The target is a blue (type 1) copper domain-containing protein from Hyphomicrobiales, and the sequence used here may be just one domain of it. Its binding site is made mostly of loops, with some helix and strand, and mixes nonpolar side chains with charged ones.

Target sequence: MQFLRIGLALTTLAVAAPAFADSTVNVKLWDKNGDMNADAKMGLGMPANMSMAMMKIQVDKKVVPAGKVTFDVTNTSKATVHEMIVVPVTDPKKTTLPYISNENRVDEDAAGHLGEVSELDPGKSGSLTLDLKPGFYAVFCNIPDHFMNGMWATIKVQ

Starting design, a 93-residue minibinder: QRVVSREFFLELLDEIEAQLAGEGDSGLAIQSFVANAPSLAALVDSPRTAARFRRVVERLEARPEYLEDFSPEEQRALRAALEEVEERAERRQ

Structure prediction before any mutation:
């Protein structure tokens, strides 16, 4: 009586799931206002004012896949109100945003406002979820003067 | 004239130099640099920083696509800012 042993090798094929996860971009609205005020008194001999603050928007991801993008925004300033507005950018190498000089702010409607996290008091947070198509986007603070002080960033959606 | 910090100036120089080298998105950095140019020029206090300021302005002026959307007044203010930096550098010689 002969026992035939057939070894069955089970090969498990791992099928990679399509990458369609929603993205989260962590956004820090930052300025040196508290530190700048101290430095201005000691280093420059000038009175502290908000227009002297170094300001920036810091994002943890500059490239995200198309689809739902959640911006988790925190204002880390000790003293200054900030906000975040999202607009599309056609050509990131030469794009300027339309600016209202006598108001010292971007013309949000002409720039193509897609959504915002409205004015956040110091230390406050907000969230915004947008369905973004492939392309380039700018985020910026539109409190007067802040855009021209460098309070913007660009994000590529692809 | 806008009042800006030296830290902002140095970070903006870093950003625009990287973008002009093709490593970033140049448009918003150019807009910020042109708008602040007179204030930034006032912060130039060394030959190294003066050379960086000159290179940025000359690179922007060398290609029409960088400045063509700025007004003649903005372009003149940019050139005047560089001339102020250069005039101070000549006085040190």
């Amino acid at each position: 009586m002969q026992f035939l042993r057939i070894g069955l090798a089970l090969t498990t094929l791992a099928v990679a799931a399509p990458a369609f996860a929603d993205s989260t971009v962590n956004v820090k609205l930052w300025d040196k206002n508290g530190d700048m005020n101290a430095d201005a008194k000691m280093g420059l001999g000038m009175p502290a004012n908000m227009s002297m603050a170094m300001m920036k928007i810091q994002v943890d991801k500059k490239v995200v896949p198309a689809g739902k993008v959640t911006f988790d925004v925190t204002n880390t300033s000790k003293a200054t109100v900030h906000e975040m507005i999202v607009v599309p950018v056609t050509d990131p190498k030469k794009t300027t945003l339309p600016y209202i000089s006598n108001e010292n702010r971007v013309d949000e409607d002409a720039a193509g406002h897609l959504g915002e996290v409205s004015e956040l008091d110091p230390g406050k947070s907000g969230s915004l979820t947008l369905d973004l198509k492939p392309g380039f986007y700018a985020v910026f603070c539109n409190i007067p003067d802040h855009f021209m002080n460098g309070m913007w960033a660009t994000i590529k959606v692809q | 004239q806008r009042v800006v910090s030296r830290e902002f100036f140095l970070e903006l120089l870093d950003e625009i130099e990287a973008q002009l080298a093709g490593e970033g998105d140049s448009g918003l950095a150019i807009q910020s640099f042109v708008a602040n140019a007179p204030s930034l020029a006032a912060l130039v206090d060394s030959p190294r920083t003066a050379a960086r300021f000159r290179r940025v302005v000359e690179r922007l002026e060398a290609r029409p696509e960088y400045l063509e959307d700025f007004s003649p007044e903005e372009q003149r203010a940019l050139r005047a800012a560089l001339e102020e930096v250069e005039e101070r550098a000549e006085r040190r010689q």

At the start, the binder's second helix and the loop before it lie against target residues L97, F147, M148 and W152, while its first helix reaches target M54 and N149. All structures and binding effects here are computed from a model's assessment of the interface, not measured.

## Round 1: F8H

What happens when F8H puts a histidine in the binder's first helix?

Result: Predicted affinity falls sharply. Binder F8 rests against target N149, and with histidine there the binder can no longer be placed reliably. A more polar ring may suit this spot poorly.

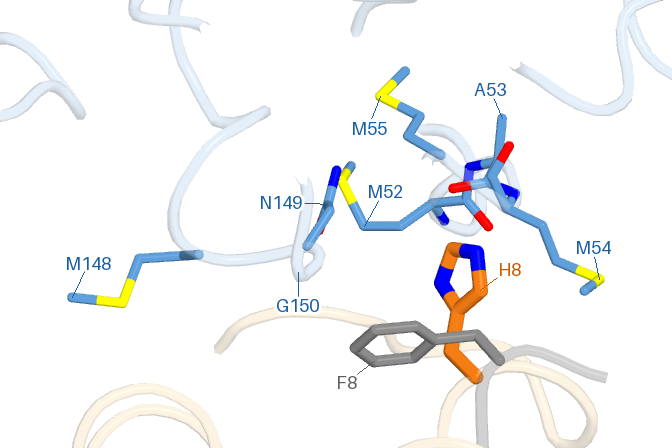
F8H near target M54, M148 and N149, with the old side chain in gray, the new one in orange and target residues in blue. Each close-up shows one of several predicted models, with close polar atoms joined by dashes; some don't hold up in repeat predictions, and the text doesn't count them.

## Round 2: R2N/G27D/L28W/F70I

How do the loop substitutions R2N/G27D/L28W/F70I fare together?

Result: They are strongly disfavored by the calculation, and no dependable complex emerges. Originally, binder R2 forms a salt bridge with target D145, and binder G27 shares a backbone hydrogen bond with target P92. Binder L28 nestles among target L97, F147 and W152, and binder F70 meets target T96. Disturbing any of these could explain the loss.

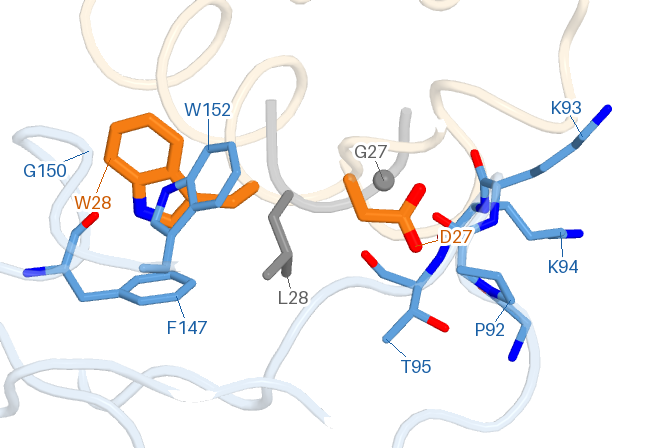
L28W and G27D laid onto the earlier design's pose, near target P92, F147 and W152.

## Round 3: Q31M

What does Q31M do in the second helix?

Result: The modelled interaction gets much weaker, and the binder's placement becomes uncertain. Binder Q31 fits against target T96, F147 and M148 while hydrogen bonding to the backbone of target L97. Methionine has a similar length but no amide, which suggests that this bond matters.

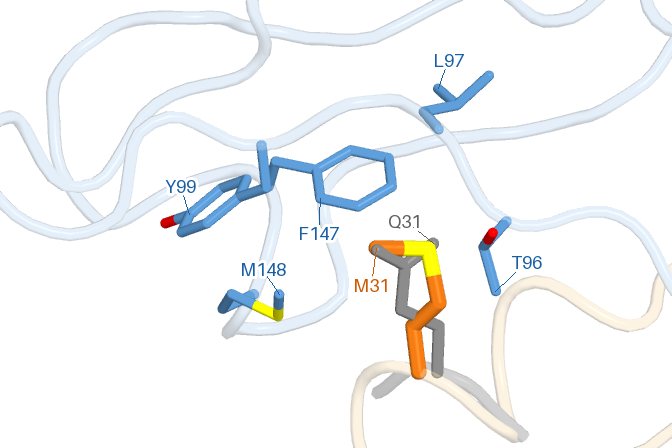
Q31M beside target T96, L97, F147 and M148.

## Round 4: E65Q

What is the effect of removing a loop charge with E65Q?

Result: Predicted affinity is about the same, and the starting design remains the running best. Both side chains only graze target K94, so this charge probably contributes little.

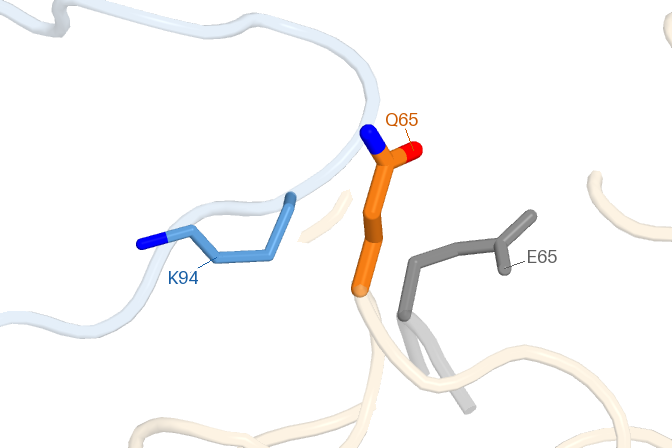
E65Q beside target K94.

## Round 5: F8M/Q31N

How does the design respond to F8M/Q31N, in its first and second helices?

Result: Predicted affinity decreases steeply, with no convincing bound arrangement. Asparagine keeps the amide but is a carbon shorter, and may not reach the backbone of target L97. The binder also loses its ring beside target N149, so the cause is not isolated.

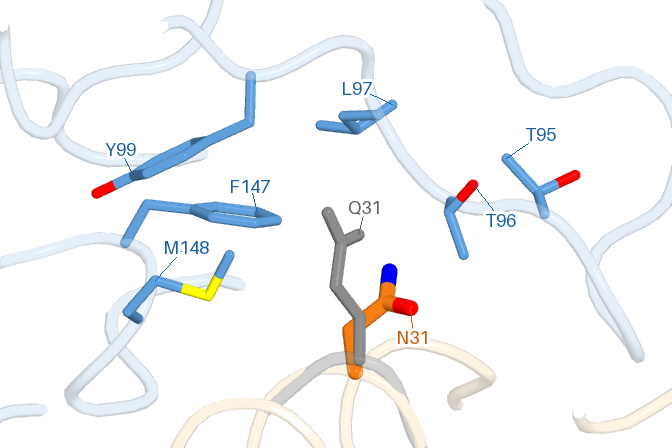
Q31N laid onto the earlier design's pose, near target T96, L97 and M148.

## Round 6: E11F/A29L

What comes of adding nonpolar bulk to those same helices with E11F/A29L?

Result: Predicted affinity rises, and this becomes the running best. Binder E11 had touched target M54 and formed a salt bridge with target K56, whereas F11 finds no consistent partner. Binder L29 meets target W152, as alanine did. Elsewhere, binder E23 gains a salt bridge to target K93, and binder S32 moves its hydrogen bond from target W152 to the backbone of target M148. The contacts at the substituted positions do not explain the gain.

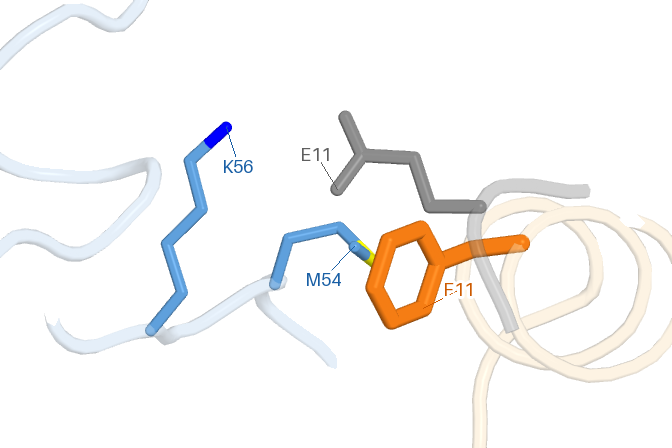
E11F beside target M54 and K56.

## Round 7: G24E/N36E

What happens when G24E/N36E adds glutamates to a loop and the second helix?

Result: The pair is predicted to destabilize the complex greatly. Binder position 24 skims target K93 either way, but E36 loses the hydrogen bond that N36 made to the backbone of target M148. Unlike an amide, a carboxylate cannot donate such a bond, which may be part of the cost. Salt bridges to target K32 and K93 also disappear.

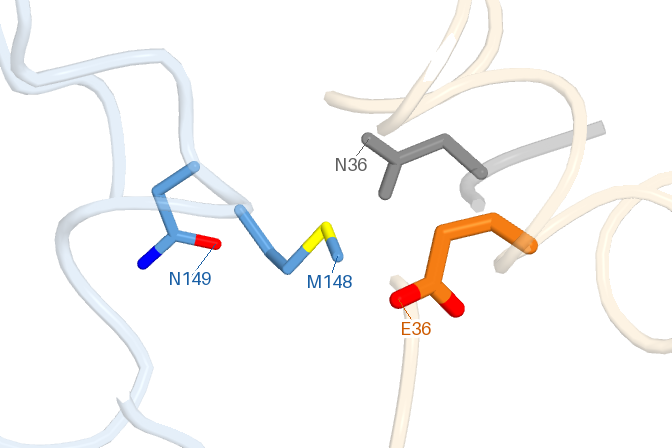
N36E beside target M148 and N149.

## Round 8: L29A

What does L29A, a return to alanine in the second helix, change?

Result: The modelled interaction is essentially unchanged, so the running best keeps L29. Either residue contacts target W152, which binder F11 now reaches too. This variant differs from the start only by E11F, pointing to that substitution as the source of the gain in round 6.

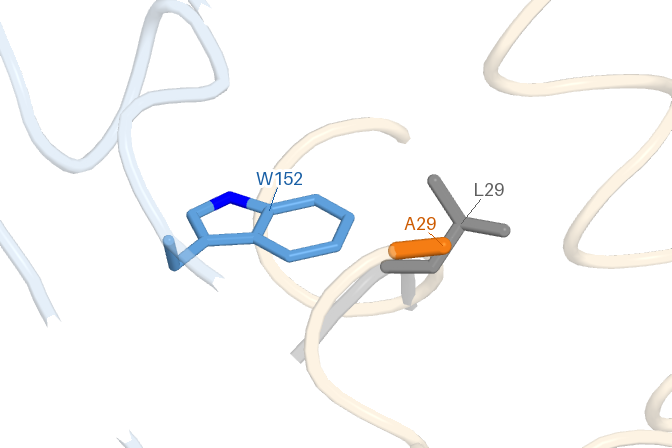
L29A beside target W152.

## Round 9: F8L/A35Y

How does F8L/A35Y fare, taking a ring from the first helix and adding one to the second?

Result: Predicted affinity falls. Binder L8 only brushes target N149, while Y35 keeps alanine's contact with target M148 and extends to target Y99. Binder S32 loses its hydrogen bond to target M148. The bulky tyrosine may nudge the helix, though either substitution could be responsible.

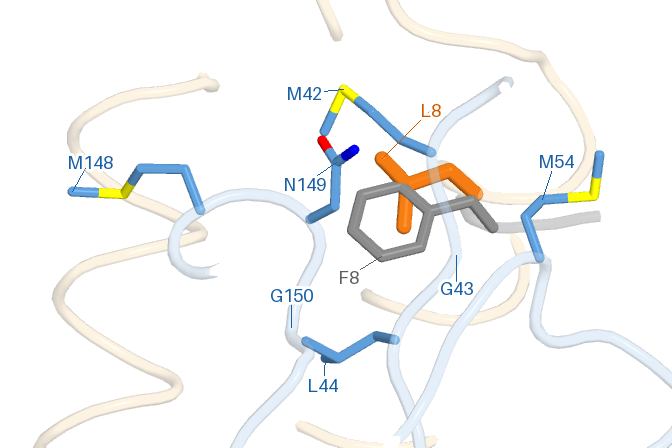
F8L near target M54, M148, N149 and G150.

## Round 10: Q1D/D25E/L28F/L29A

What does Q1D/D25E/L28F/L29A do at the N-terminus and around the start of the second helix?

Result: It is favored by the calculation and becomes the running best. Binder F28 retains leucine's contacts with target T96, L97, F147 and W152 and adds target T95 and A138, so the broad ring plausibly fills this largely nonpolar pocket better. Binder E25 exchanges contacts with target P92 and T154 for a salt bridge to target K62. Binder D1 has no lasting partner, and A29 only skims target W152. No single substitution can take the credit.

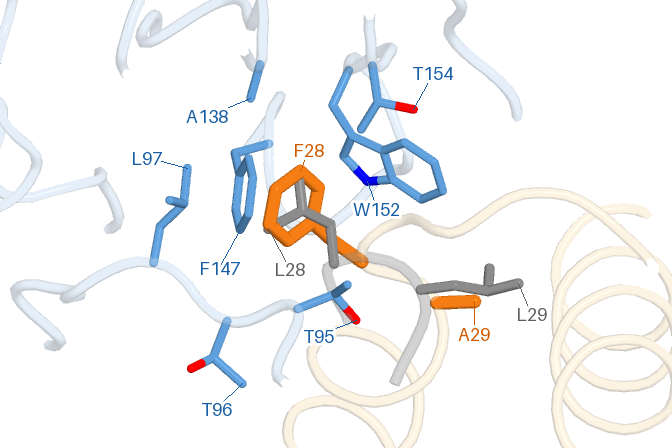
L28F and L29A among target L97, A138, F147 and W152.

## Round 11: S5M/F28G

What follows when S5M/F28G lengthens one loop side chain and removes another?

Result: The modelled interaction gets far weaker, and the binder sits differently. Binder M5 finds target M46 and M52, but G28 retains only a faint contact with target W152. Emptying the pocket and loosening the loop likely outweigh anything the methionine adds.

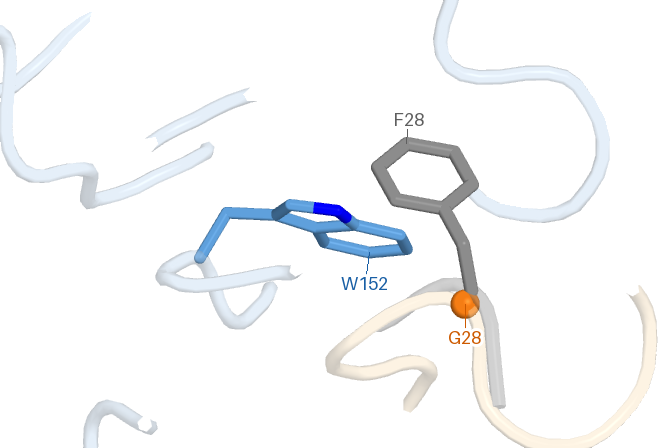
F28G near target W152, with the old binder laid onto the new pose.

## Round 12: G27M/F28V

How does the loop before the second helix respond to G27M/F28V?

Result: Predicted affinity decreases sharply, leaving no trustworthy pose. The backbone of binder G27 had hydrogen bonded to target T95, and methionine may restrict the shape this requires. Short, branched valine probably also covers less of the pocket than F28.

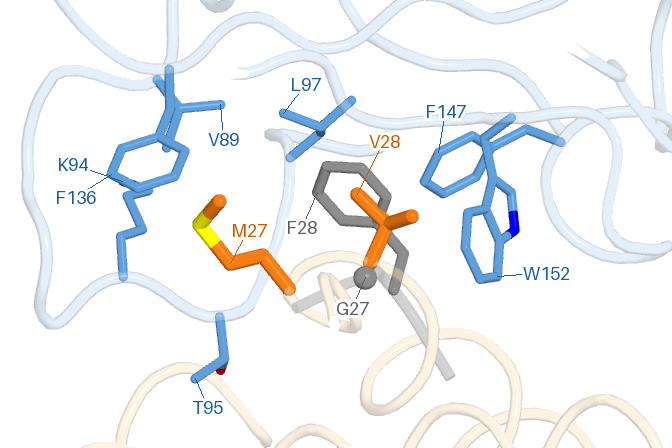
F28V and G27M near target T95, L97, F147 and W152.

## Round 13: V3A/Q19N/E25D/F28L

What is the effect of V3A/Q19N/E25D/F28L, which shrinks side chains in and around the first helix?

Result: The set is predicted to destabilize the complex. Binder L28 stays in the pocket but lacks the ring's contacts with target T96 and A138, and binder D25 trades the salt bridge with target K62 for contact with target P92. Binder N19 gains a hydrogen bond to the backbone of target K93, and A3 grazes target N149. The outcome fits a preference for F28 without proving it.

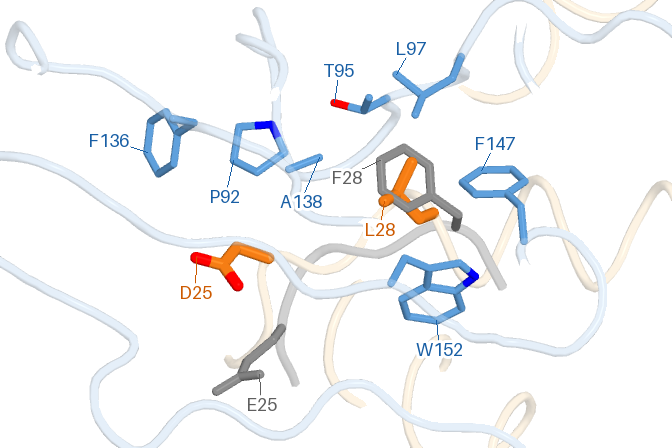
F28L and E25D near target P92, L97, F147 and W152.

## Round 14: F28Q/A50R

What do the polar substitutions F28Q/A50R do in the loop and third helix?

Result: They are heavily disfavored by the calculation, which cannot settle on a reliable complex. Binder A50 had no regular contact with the target, so the likelier cause is putting a polar amide among target L97, F147 and W152.

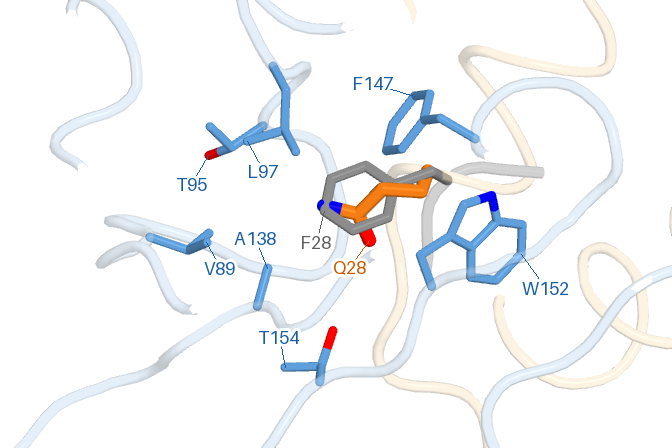
F28Q among target L97, A138, F147 and W152.

## Round 15: Q31Y

What happens when Q31Y brings an aromatic ring to the second helix?

Result: Predicted affinity falls steeply. Binder Y31 lies against target T96, Y99 and M148, but gives up the contact with target F147 and the hydrogen bond to target L97. Extra surface apparently cannot replace glutamine's fit.

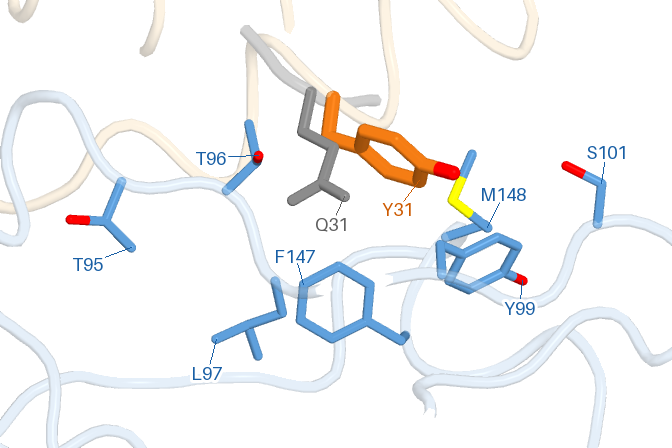
Q31Y beside target T96, L97, Y99 and M148.

## Round 16: F8L

How does F8L fare on its own in the first helix?

Result: Predicted affinity increases, and L8 joins the running best. Leucine rests against target N149 just as phenylalanine did. Binder E25 gains contact with target K93, while binder D69 loses a hydrogen bond to target T96, and these shifts offer no clear explanation. The result casts suspicion on A35Y in round 9, although the surrounding sequence has since changed.

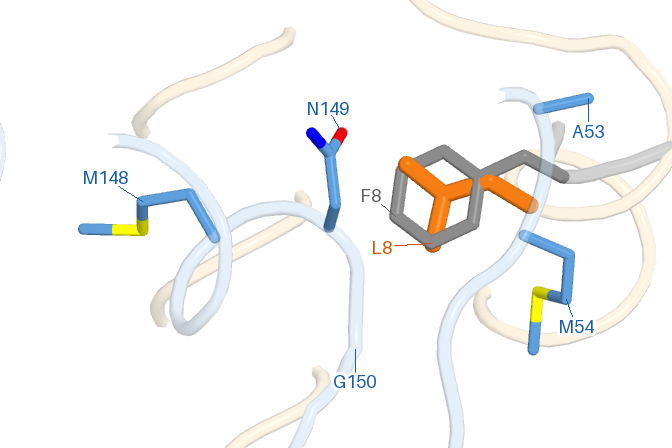
F8L near target A53, M54 and N149.

## Round 17: E7D/F11Y/E25D/Q31K

What does E7D/F11Y/E25D/Q31K do across the first two helices and the loop between them?

Result: The modelled interaction gets much weaker. Binder D7 keeps the salt bridge to target K32, and D25 leaves target P92 and K93 to pair with target K62. Binder Y11 stays on target M54 but swaps target W152 for K56. Binder K31 loses the contact with target F147 and the bond to target L97, as tyrosine did, making it the leading suspect.

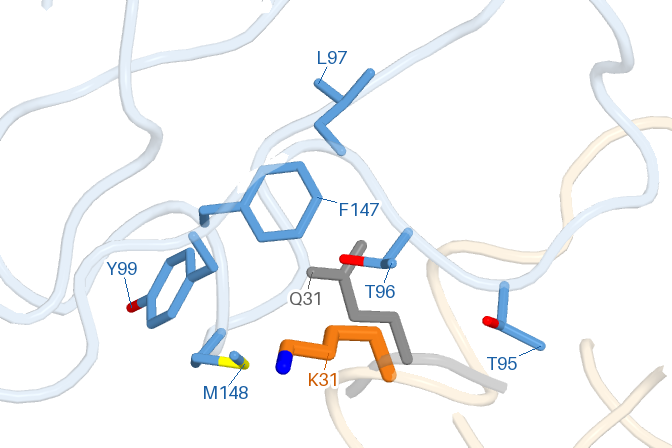
Q31K beside target T96, L97, Y99 and M148.

## What this target wants

The best design overall comes from round 16. It carries Q1D/F8L/E11F/D25E/L28F, its predicted affinity is far higher than that of the start, and its interface is modelled with confidence.

Final sequence: DRVVSRELFLFLLDEIEAQLAGEGESGFAIQSFVANAPSLAALVDSPRTAARFRRVVERLEARPEYLEDFSPEEQRALRAALEEVEERAERRQ

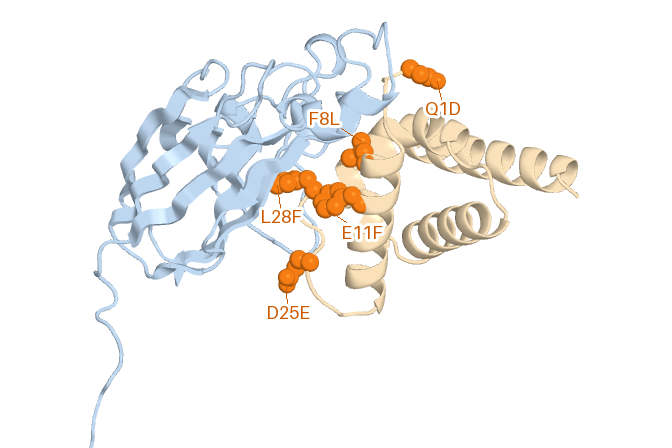
The whole final complex, with the target in pale blue, the binder in pale orange and side chains that differ from the start as orange spheres.

The predictions favor a large nonpolar side chain at binder position 28, in the pocket formed by target T95, T96, L97, A138, F147 and W152. Designs with phenylalanine fare best, followed by those with leucine, though this position is never changed alone. At binder position 31 they favor glutamine, apparently because it both fits against target F147 and reaches the backbone of target L97.

In the first helix, the calculation prefers nonpolar residues: leucine at position 8, against target N149, and phenylalanine at position 11, which ends up against target M54 and W152. The small polar side chains of binder S32 and N36 hydrogen bond to the backbone of target M148. Salt bridges complete the modelled interface, from binder R2 to target D145, binder E7 to target K32, and binder E68 and D69 to target K94. Binder positions 29 and 65 tolerate the swaps tried.

The clearest things to avoid, by these predictions, are replacing binder Q31 and putting histidine at position 8. Glycine, valine, glutamine or tryptophan at 28, replacements for G27, tyrosine at 35 and glutamate at 36 also appear only in disfavored designs, but always alongside other substitutions, so those warnings are less certain.